**Scientist:** How does an antibody cover a patch of isoleucines while also satisfying the glutamates, lysine and exposed loop backbone around it? That is the problem at this site on the FDX-ACB domain of the phenylalanine--tRNA ligase beta subunit from Blochmanniella floridana.

The target is: SKFPKNYRDISLIIPTHISASSVIETCKKIGIINLTEVKLIDVYTGRNIPTNFKSLTIKLTLQSKTHTLKEQEIKEIIIICTTTLKKHFNAIFR

The starting Fv is: VH: QITLKESGPTLVKPTQTLTLTCTVSGFSLTENNVHWIRQPPGKALEWLGVILKLGARLYNAAFMSRLTITKDNSKNQVVLTMNNMDPVDTATYYCARNNSEDFIIDYWGQGTLVTVSS VL: DIQMTQSPSSLSASVGDRVTITCKASQDVGKDLAWYQQKPGKAPKLLIYDSGKLETGVPDRFSGSGYGTDFTFTISSLQPEDIATYFCQQDEFIPLTFGQGTKLEIK

Modelled complex:
């Protein structure tokens, strides 16, 4: 694609028994064509995280084949991802 | 009262471009998403795509090479454009609304039958 | 794509009967399953969302249940006005996908 890539990080708290790969796979399975990559940046299980929970940071790469994505379009795609993760894993976003 | 109404040609020839307009009333396109869905005769409904309240467009991959959804918020219109029509595209075409961050569709138009034949 | 398979494809029942329609998803869709009613020549109408939540204004003889891949829609006491085609739809993943429908008739 000739149009710019956009990167957004999201951080979420989930139970420790849920794998990071399950979270990433669920984002990819939503079927959003302009969401071209989802990858794990960080896993944290330290101070201020409840017992049996972990914090994940994932990077979302967004790119259109037809136009430069506007900020509002990116925001809507991110909301779809976070809504799906909330419903599927009971994720908490910060 | 929430309504959606599809309008446009009822007959198109193979290879032509179909343009359908969904005119909405009782809600704002800046706060609601509008989907296009079709039903070929005797077959299940097929989701074509959605234009979201802030303008993002999500398309069914099976149709994305020939499909464009646009809208004009001030005219309360959502437009479906589908290129290179084929007789297998004969179907009733619906527009439909959802007003949440998930994809629960709560209101549908009555649909319009589009026949693709020579 | 997630395939939605309904059973049965058609059904005849008497007024007052309990009617059950099932829907099976080819993958786990959680509770993201809706049921619609469509009468001939009319727009589809949402009855049930999130597997078992009743849409506002829908009579309580309609109900739904299920999670994951197996879902059930029930009319507790069939009324003459319930003649319609009923279909399920998953809204977890794109593309949104629909069951083929169940045509319900009165004996």
């Amino acid at each position: 694609s000739k149009f710019p890539k956009n990167y957004r990080d999201i951080s979420l708290i989930i139970p420790t028994h849920i794998s990071a790969s399950s979270v990433i796979e669920t984002c990819k399975k939503i079927g959003i064509i302009n969401l071209t990559e989802v990858k794990l940046i960080d896993v944290y299980t330290g101070r201020n995280i409840p017992t049996n929970f972990k914090s994940l940071t994932i990077k979302l790469t967004l790119q259109s084949k037809t136009h430069t994505l506007k900020e509002q379009e990116i925001k809507e795609i991110i909301i779809i991802c976070t809504t799906t993760l909330k419903k599927h894993f009971n994720a908490i976003f910060r | 009262q929430i309504t959606l109404k599809e309008s446009g040609p009822t007959l198109v020839k193979p290879t032509q471009t179909l343009t359908l307009t969904c005119t909405v009333s009782g809600f704002s396109l800046t706060e609601n998403n509008v989907h296009w869905i079709r039903q070929p005769p005797g077959k299940a409904l097929e989701w074509l795509g959605v234009i979201l309240k802030l303008g993002a467009r999500l398309y069914n991959a099976a149709f994305m090479s020939r499909l464009t959804i646009t809208k004009d918020n001030s005219k309360n219109q959502v437009v479906l454009t589908m290129n290179n029509m084929d007789p297998v595209d004969t179907a009733t075409y619906y527009c439909a609304r959802n007003n949440s961050e998930d994809f629960i569709i709560d209101y549908w138009g009555q649909g319009t039958l589009v026949t693709v034949s020579s | 794509d997630i395939q939605m398979t309904q059973s049965p494809s058609s059904l005849s029942a008497s007024v007052g009967d309990r009617v059950t329609i099932t829907c099976k998803a080819s993958q786990d869709v959680g509770k993201d399953l809706a049921w619609y009613q469509q009468k001939p020549g009319k727009a589809p109408k949402l009855l049930i969302y999130d597997s078992g939540k009743l849409e506002t204004g829908v009579p309580d003889r309609f109900s739904g249940s299920g999670y994951g891949t197996d879902f059930t829609f029930t009319i507790s006491s069939l009324q003459p006005e319930d003649i319609a085609t009923y279909f399920c739809q998953q809204d977890e993943f794109i593309p949104l996908t629909f069951g083929q429908g169940t045509k319900l008739e009165i004996k």

**Colleague:** None of these antibodies has been made or assayed, so all structures and outcomes are predictions. Numbering is sequential along each chain, and residues without a chain label are the target's.

At the start, the backbone of heavy-chain residues 53 to 56, in CDR-H2, hydrogen-bonds to E76, while heavy-chain L52 and L58 meet I80 and I32. Heavy-chain D102 and light-chain D32 and D50 form salt bridges with K87. This design is our first reference, and any mutant that beats the reference replaces it.

**Scientist:** What does heavy-chain K53A/R57T do?

**Colleague:** It gives a poorer predicted binder. Heavy-chain A53 keeps the backbone hydrogen bond to E76, and heavy-chain position 57 gives up only a glancing contact with N34. The light chain even gains packing, so the contacts don't explain the decline.

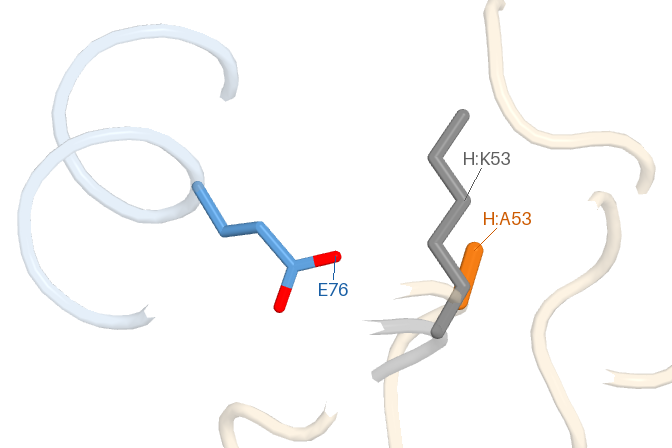
Heavy-chain K53A beside target E76, with the old side chain gray, the new one orange and the target blue. Each close-up shows one of several predicted models, with close polar atoms joined by dashes; the discussion ignores those that don't recur across predictions.

**Scientist:** And heavy-chain D102N with light-chain E92F, in the two CDR3 loops?

**Colleague:** That is a better predicted binder and becomes the reference. Heavy-chain N102 loses the salt bridge to K87, while light-chain F92 trades a hydrogen bond to H88 for packing against T26, T84 and H88. Light-chain D32 now hydrogen-bonds to H88. Aromatic packing may outweigh the lost polar contacts, but neither substitution is isolated.

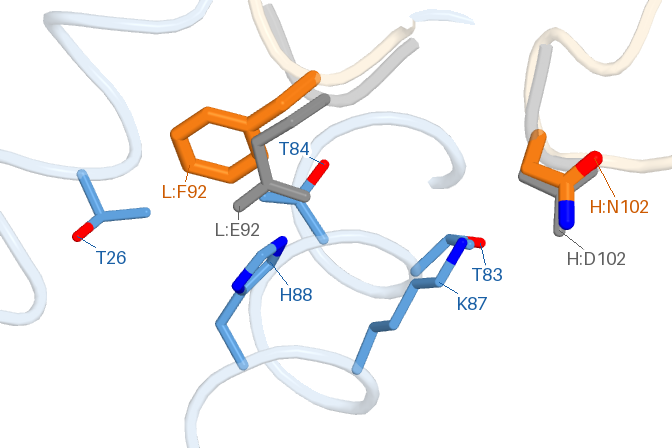
Light-chain E92F and heavy-chain D102N with target T26, T84, K87 and H88.

**Scientist:** How about heavy-chain A56V/R57L?

**Colleague:** A far poorer predicted binder, with no reliable placement on the target. In the reference, heavy-chain A56 lies against E73 and E76, and heavy-chain R57 has no lasting contact. A branched valine might crowd the backbone that holds E76, though either substitution could be responsible.

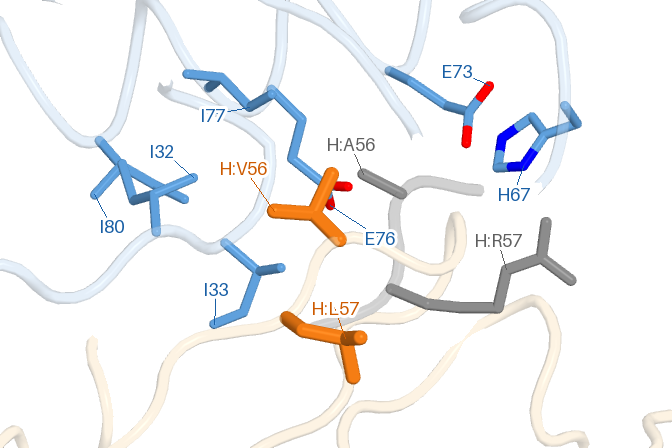
Heavy-chain A56V/R57L near target I33, E73, E76 and I77.

**Scientist:** What happens with heavy-chain L54H/R57L?

**Colleague:** This too is a much poorer predicted binder, and its position is uncertain. Heavy-chain L54 normally rests on Q72 and E76, where a rigid imidazole may fit badly. Heavy-chain R57L is present again, so the cause remains open.

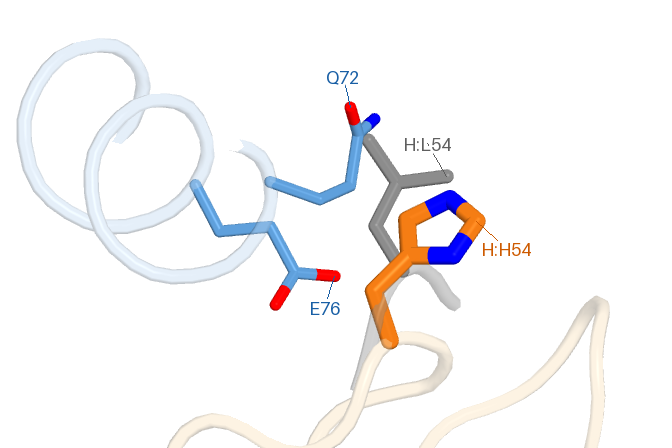
Heavy-chain L54H beside target Q72 and E76.

**Scientist:** And heavy-chain L54A/R57L?

**Colleague:** It is a far better predicted binder, and both substitutions carry forward. Heavy-chain A54 retains the packing on Q72 and E76 and the backbone bond to E76. Heavy-chain L57 now lies against I33, and their backbones hydrogen-bond. The antibody shifts, bringing heavy-chain L52 and L58 onto I80 and taking heavy-chain F103 off it.

Only heavy-chain position 54 differs from the previous mutant, so alanine is clearly favored over histidine, perhaps because it lets the loop settle. How the gain over the reference divides between the two substitutions is unknown.

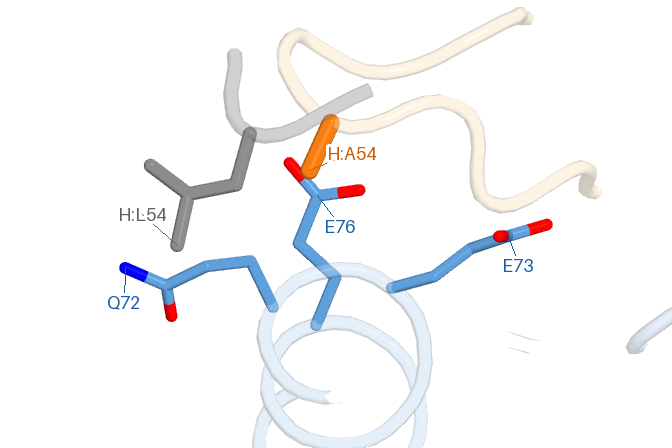
Heavy-chain L54A with target Q72, E73 and E76.

**Scientist:** What about heavy-chain Y59W with light-chain F92Y?

**Colleague:** The pair makes a far poorer predicted binder. Like the tyrosine, heavy-chain W59 bonds to the G31 backbone and covers I33, and light-chain Y92 keeps the packing and backbone bond that phenylalanine now makes with K87. Heavy-chain M64 loses G31 and heavy-chain A56 gains I77, which hardly explains so large a drop.

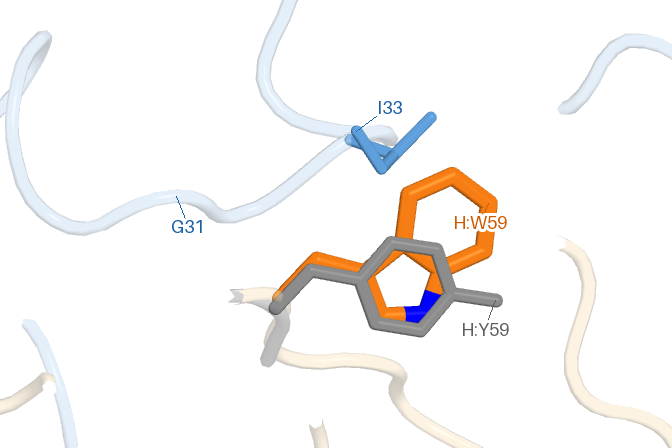
Heavy-chain Y59W beside target G31 and I33.

**Scientist:** How does heavy-chain L52N/L57Y fare?

**Colleague:** It is a much poorer predicted binder, without a dependable model of the complex. Heavy-chain L52 touches E76 and I80, and heavy-chain L57 covers I33. Both leucines suit their isoleucine partners, so a polar amide at one site or a bulky ring at the other could spoil the match.

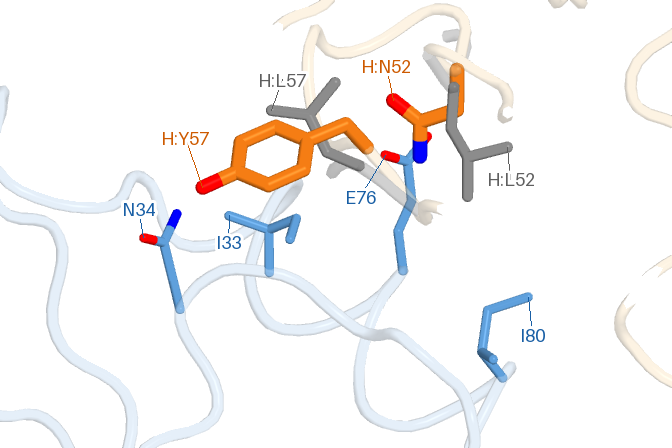
Heavy-chain L52N/L57Y laid onto the reference pose, with target I33, N34, E76 and I80.

**Scientist:** Suppose we take heavy-chain L58F with light-chain D32P?

**Colleague:** We get a far poorer predicted binder whose placement is unresolved. Heavy-chain L58 fits against I32 and I80, where phenylalanine may be too large. Light-chain D32 only grazes K87 in this reference, but proline could distort CDR-L1.

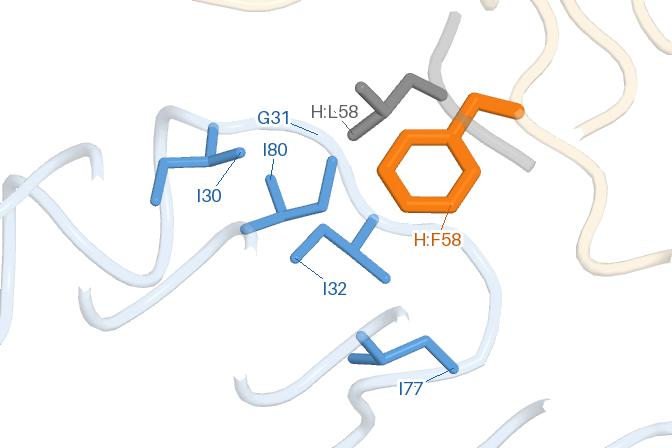
Heavy-chain L58F among target I30, I32, I77 and I80.

**Scientist:** And heavy-chain L52V/G55H?

**Colleague:** Again a much poorer predicted binder, with no trustworthy pose. Valine may not reach I80 as leucine does. Heavy-chain G55 bonds to E76 through its backbone, and that stretch may need a conformation that glycine adopts most easily.

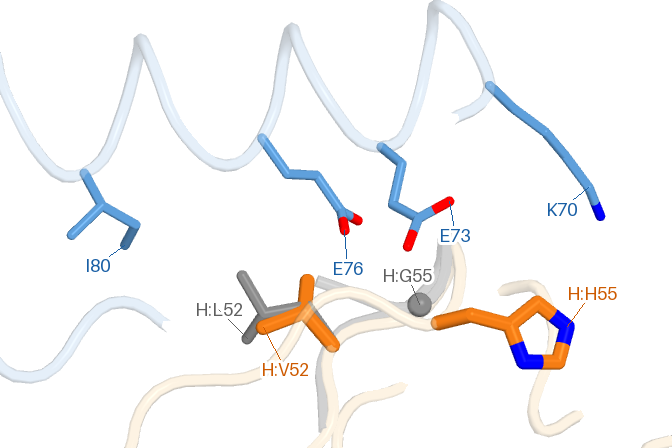
Heavy-chain L52V/G55H laid onto the reference pose, with target K70, E73, E76 and I80.

**Scientist:** What comes of heavy-chain L58G with light-chain I94L?

**Colleague:** A far poorer predicted binder results. Heavy-chain G58 has no side chain to set against I32 and I80, and merely brushes G31. In CDR-L3, light-chain I94 packs against I30, but leucine scarcely reaches it. Lost hydrophobic contact at either position is a plausible cause.

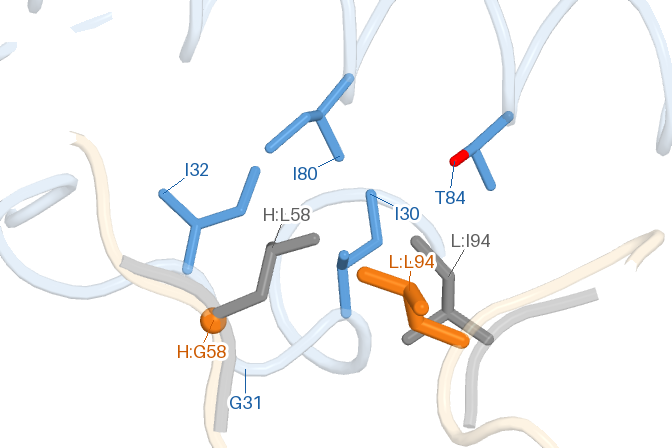
Heavy-chain L58G and light-chain I94L with target I30, G31, I32 and I80.

**Scientist:** What does heavy-chain L52H/L58H give?

**Colleague:** A much poorer predicted binder that cannot be placed with confidence. Both leucines contact I80 in the reference. Histidines would bring polar nitrogens to a surface that probably offers them few hydrogen-bond partners.

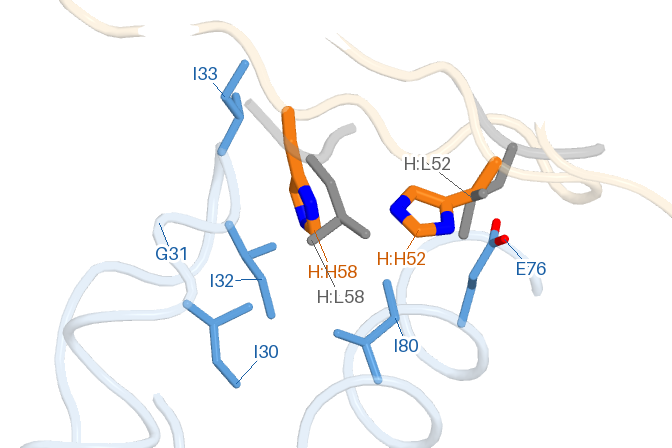
Heavy-chain L52H/L58H near target I30, I32, E76 and I80.

**Scientist:** How about heavy-chain L58I with light-chain D91Y?

**Colleague:** This mutant is a better predicted binder and the new reference. Heavy-chain I58 keeps I80 and exchanges I32 for I30 and G31, so the same hydrocarbon bulk, branched differently, may fit the target loop more closely. Light-chain position 91 only skims K87 before and after, but its substitution could still contribute.

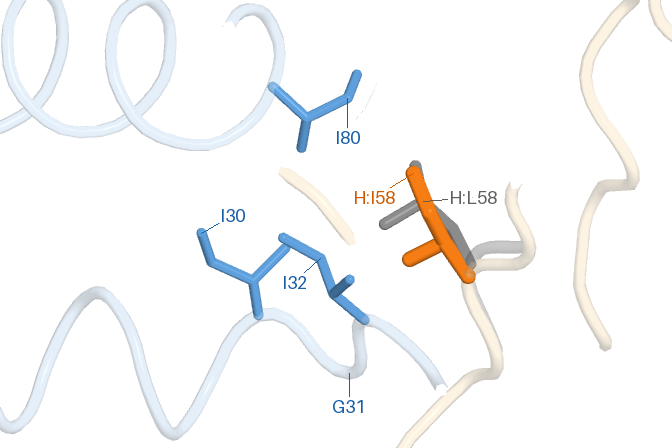
Heavy-chain L58I with target I30, G31, I32 and I80.

**Scientist:** And heavy-chain L57V with light-chain D32V?

**Colleague:** That is a far poorer predicted binder, with no settled pose. In this reference, light-chain D32 forms a salt bridge with K87, which valine cannot do. At heavy-chain position 57, the shorter valine might also cover I33 less well.

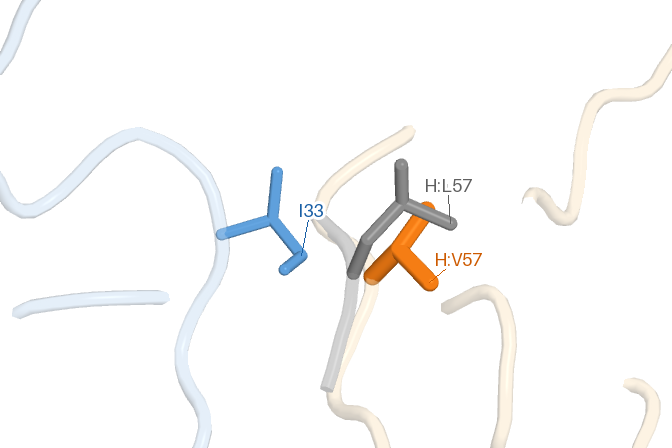
Heavy-chain L57V laid onto the reference pose beside target I33.

**Scientist:** What about heavy-chain A54R with light-chain F93N?

**Colleague:** Together they make a much poorer predicted binder. Heavy-chain R54 keeps alanine's contacts and adds a hydrogen bond to Q72. Light-chain N93 loses the ring's packing against K87 and H88, leaving a faint contact with H88. That loss may be the cause, or arginine's bulk may carry a cost despite its extra bond.

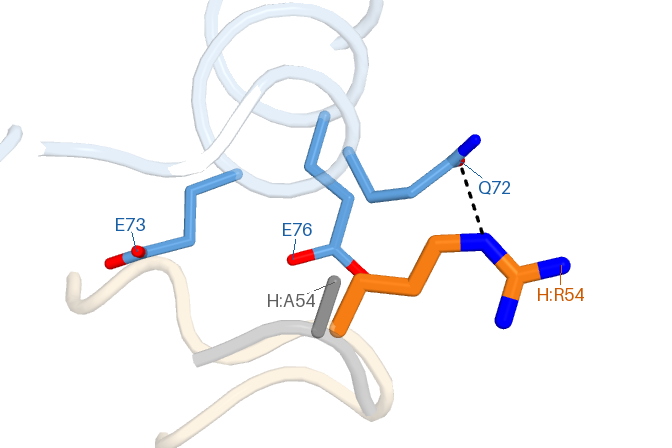
Heavy-chain A54R with target Q72, E73 and E76.

**Scientist:** And heavy-chain I58H/Y59M?

**Colleague:** It is a far poorer predicted binder, and the modelled complex is unreliable. Histidine again puts a polar ring where hydrocarbon meets I30 and I80. Methionine could keep the backbone bond to G31 but may cover I33 less well than tyrosine.

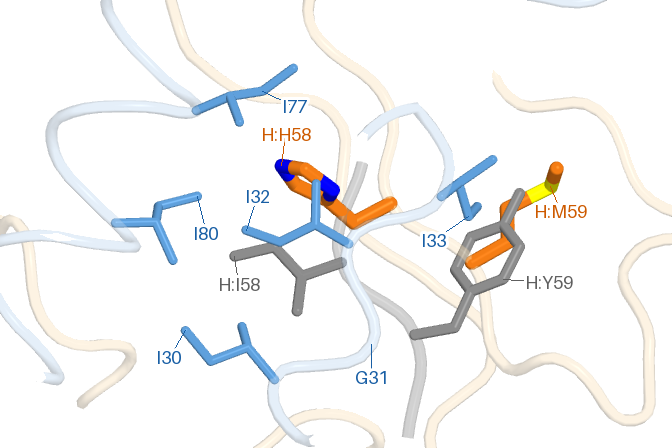
Heavy-chain I58H/Y59M near target I30, G31, I33 and I80.

**Scientist:** Which design comes out best overall?

**Colleague:** The one carrying heavy-chain L54A/R57L/L58I/D102N and light-chain D91Y/E92F. It is a far better predicted binder than the start, and its interface is modelled with confidence.

Its sequence is: VH: QITLKESGPTLVKPTQTLTLTCTVSGFSLTENNVHWIRQPPGKALEWLGVILKAGALIYNAAFMSRLTITKDNSKNQVVLTMNNMDPVDTATYYCARNNSENFIIDYWGQGTLVTVSS VL: DIQMTQSPSSLSASVGDRVTITCKASQDVGKDLAWYQQKPGKAPKLLIYDSGKLETGVPDRFSGSGYGTDFTFTISSLQPEDIATYFCQQYFFIPLTFGQGTKLEIK

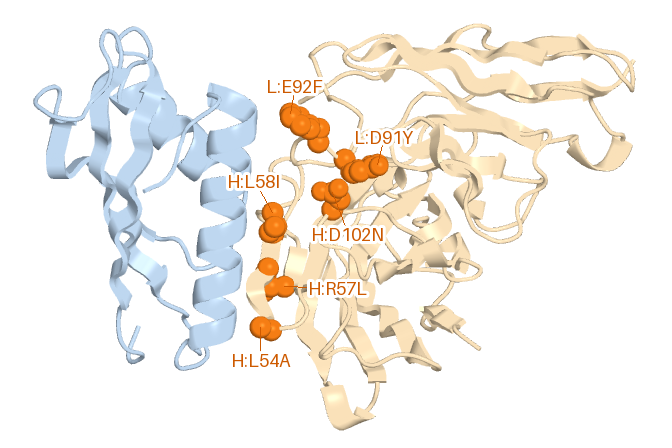
The whole final complex, with the target pale blue, the binder pale orange and side chains that differ from the start as orange spheres.

**Scientist:** So what does this target want from a binder?

**Colleague:** The predictions favor a CDR-H2 that meets polar groups with its backbone and isoleucines with its side chains. Heavy-chain residues 53 to 56 hold E76 by backbone hydrogen bonds, with small residues preferred at 54 to 56. Heavy-chain L57 and Y59 pair with the backbone of I33 and G31, and both cover I33 alongside heavy-chain M64 from the framework. Medium aliphatic side chains do the rest: heavy-chain L52 and I58 on I80, and heavy-chain I58 and light-chain I94 on I30. Around K87 and H88, the favored arrangement is aromatic light-chain F92 and F93, with acidic light-chain D32 pairing with the lysine.

The predictions disfavor mutants that add bulk around E76, put polar residues at heavy-chain 52 or 58, shrink or enlarge the side chains on the isoleucines, or remove the light-chain D32 charge or F93 ring. Because the substitutions come in pairs, most of these single-position preferences remain inferences.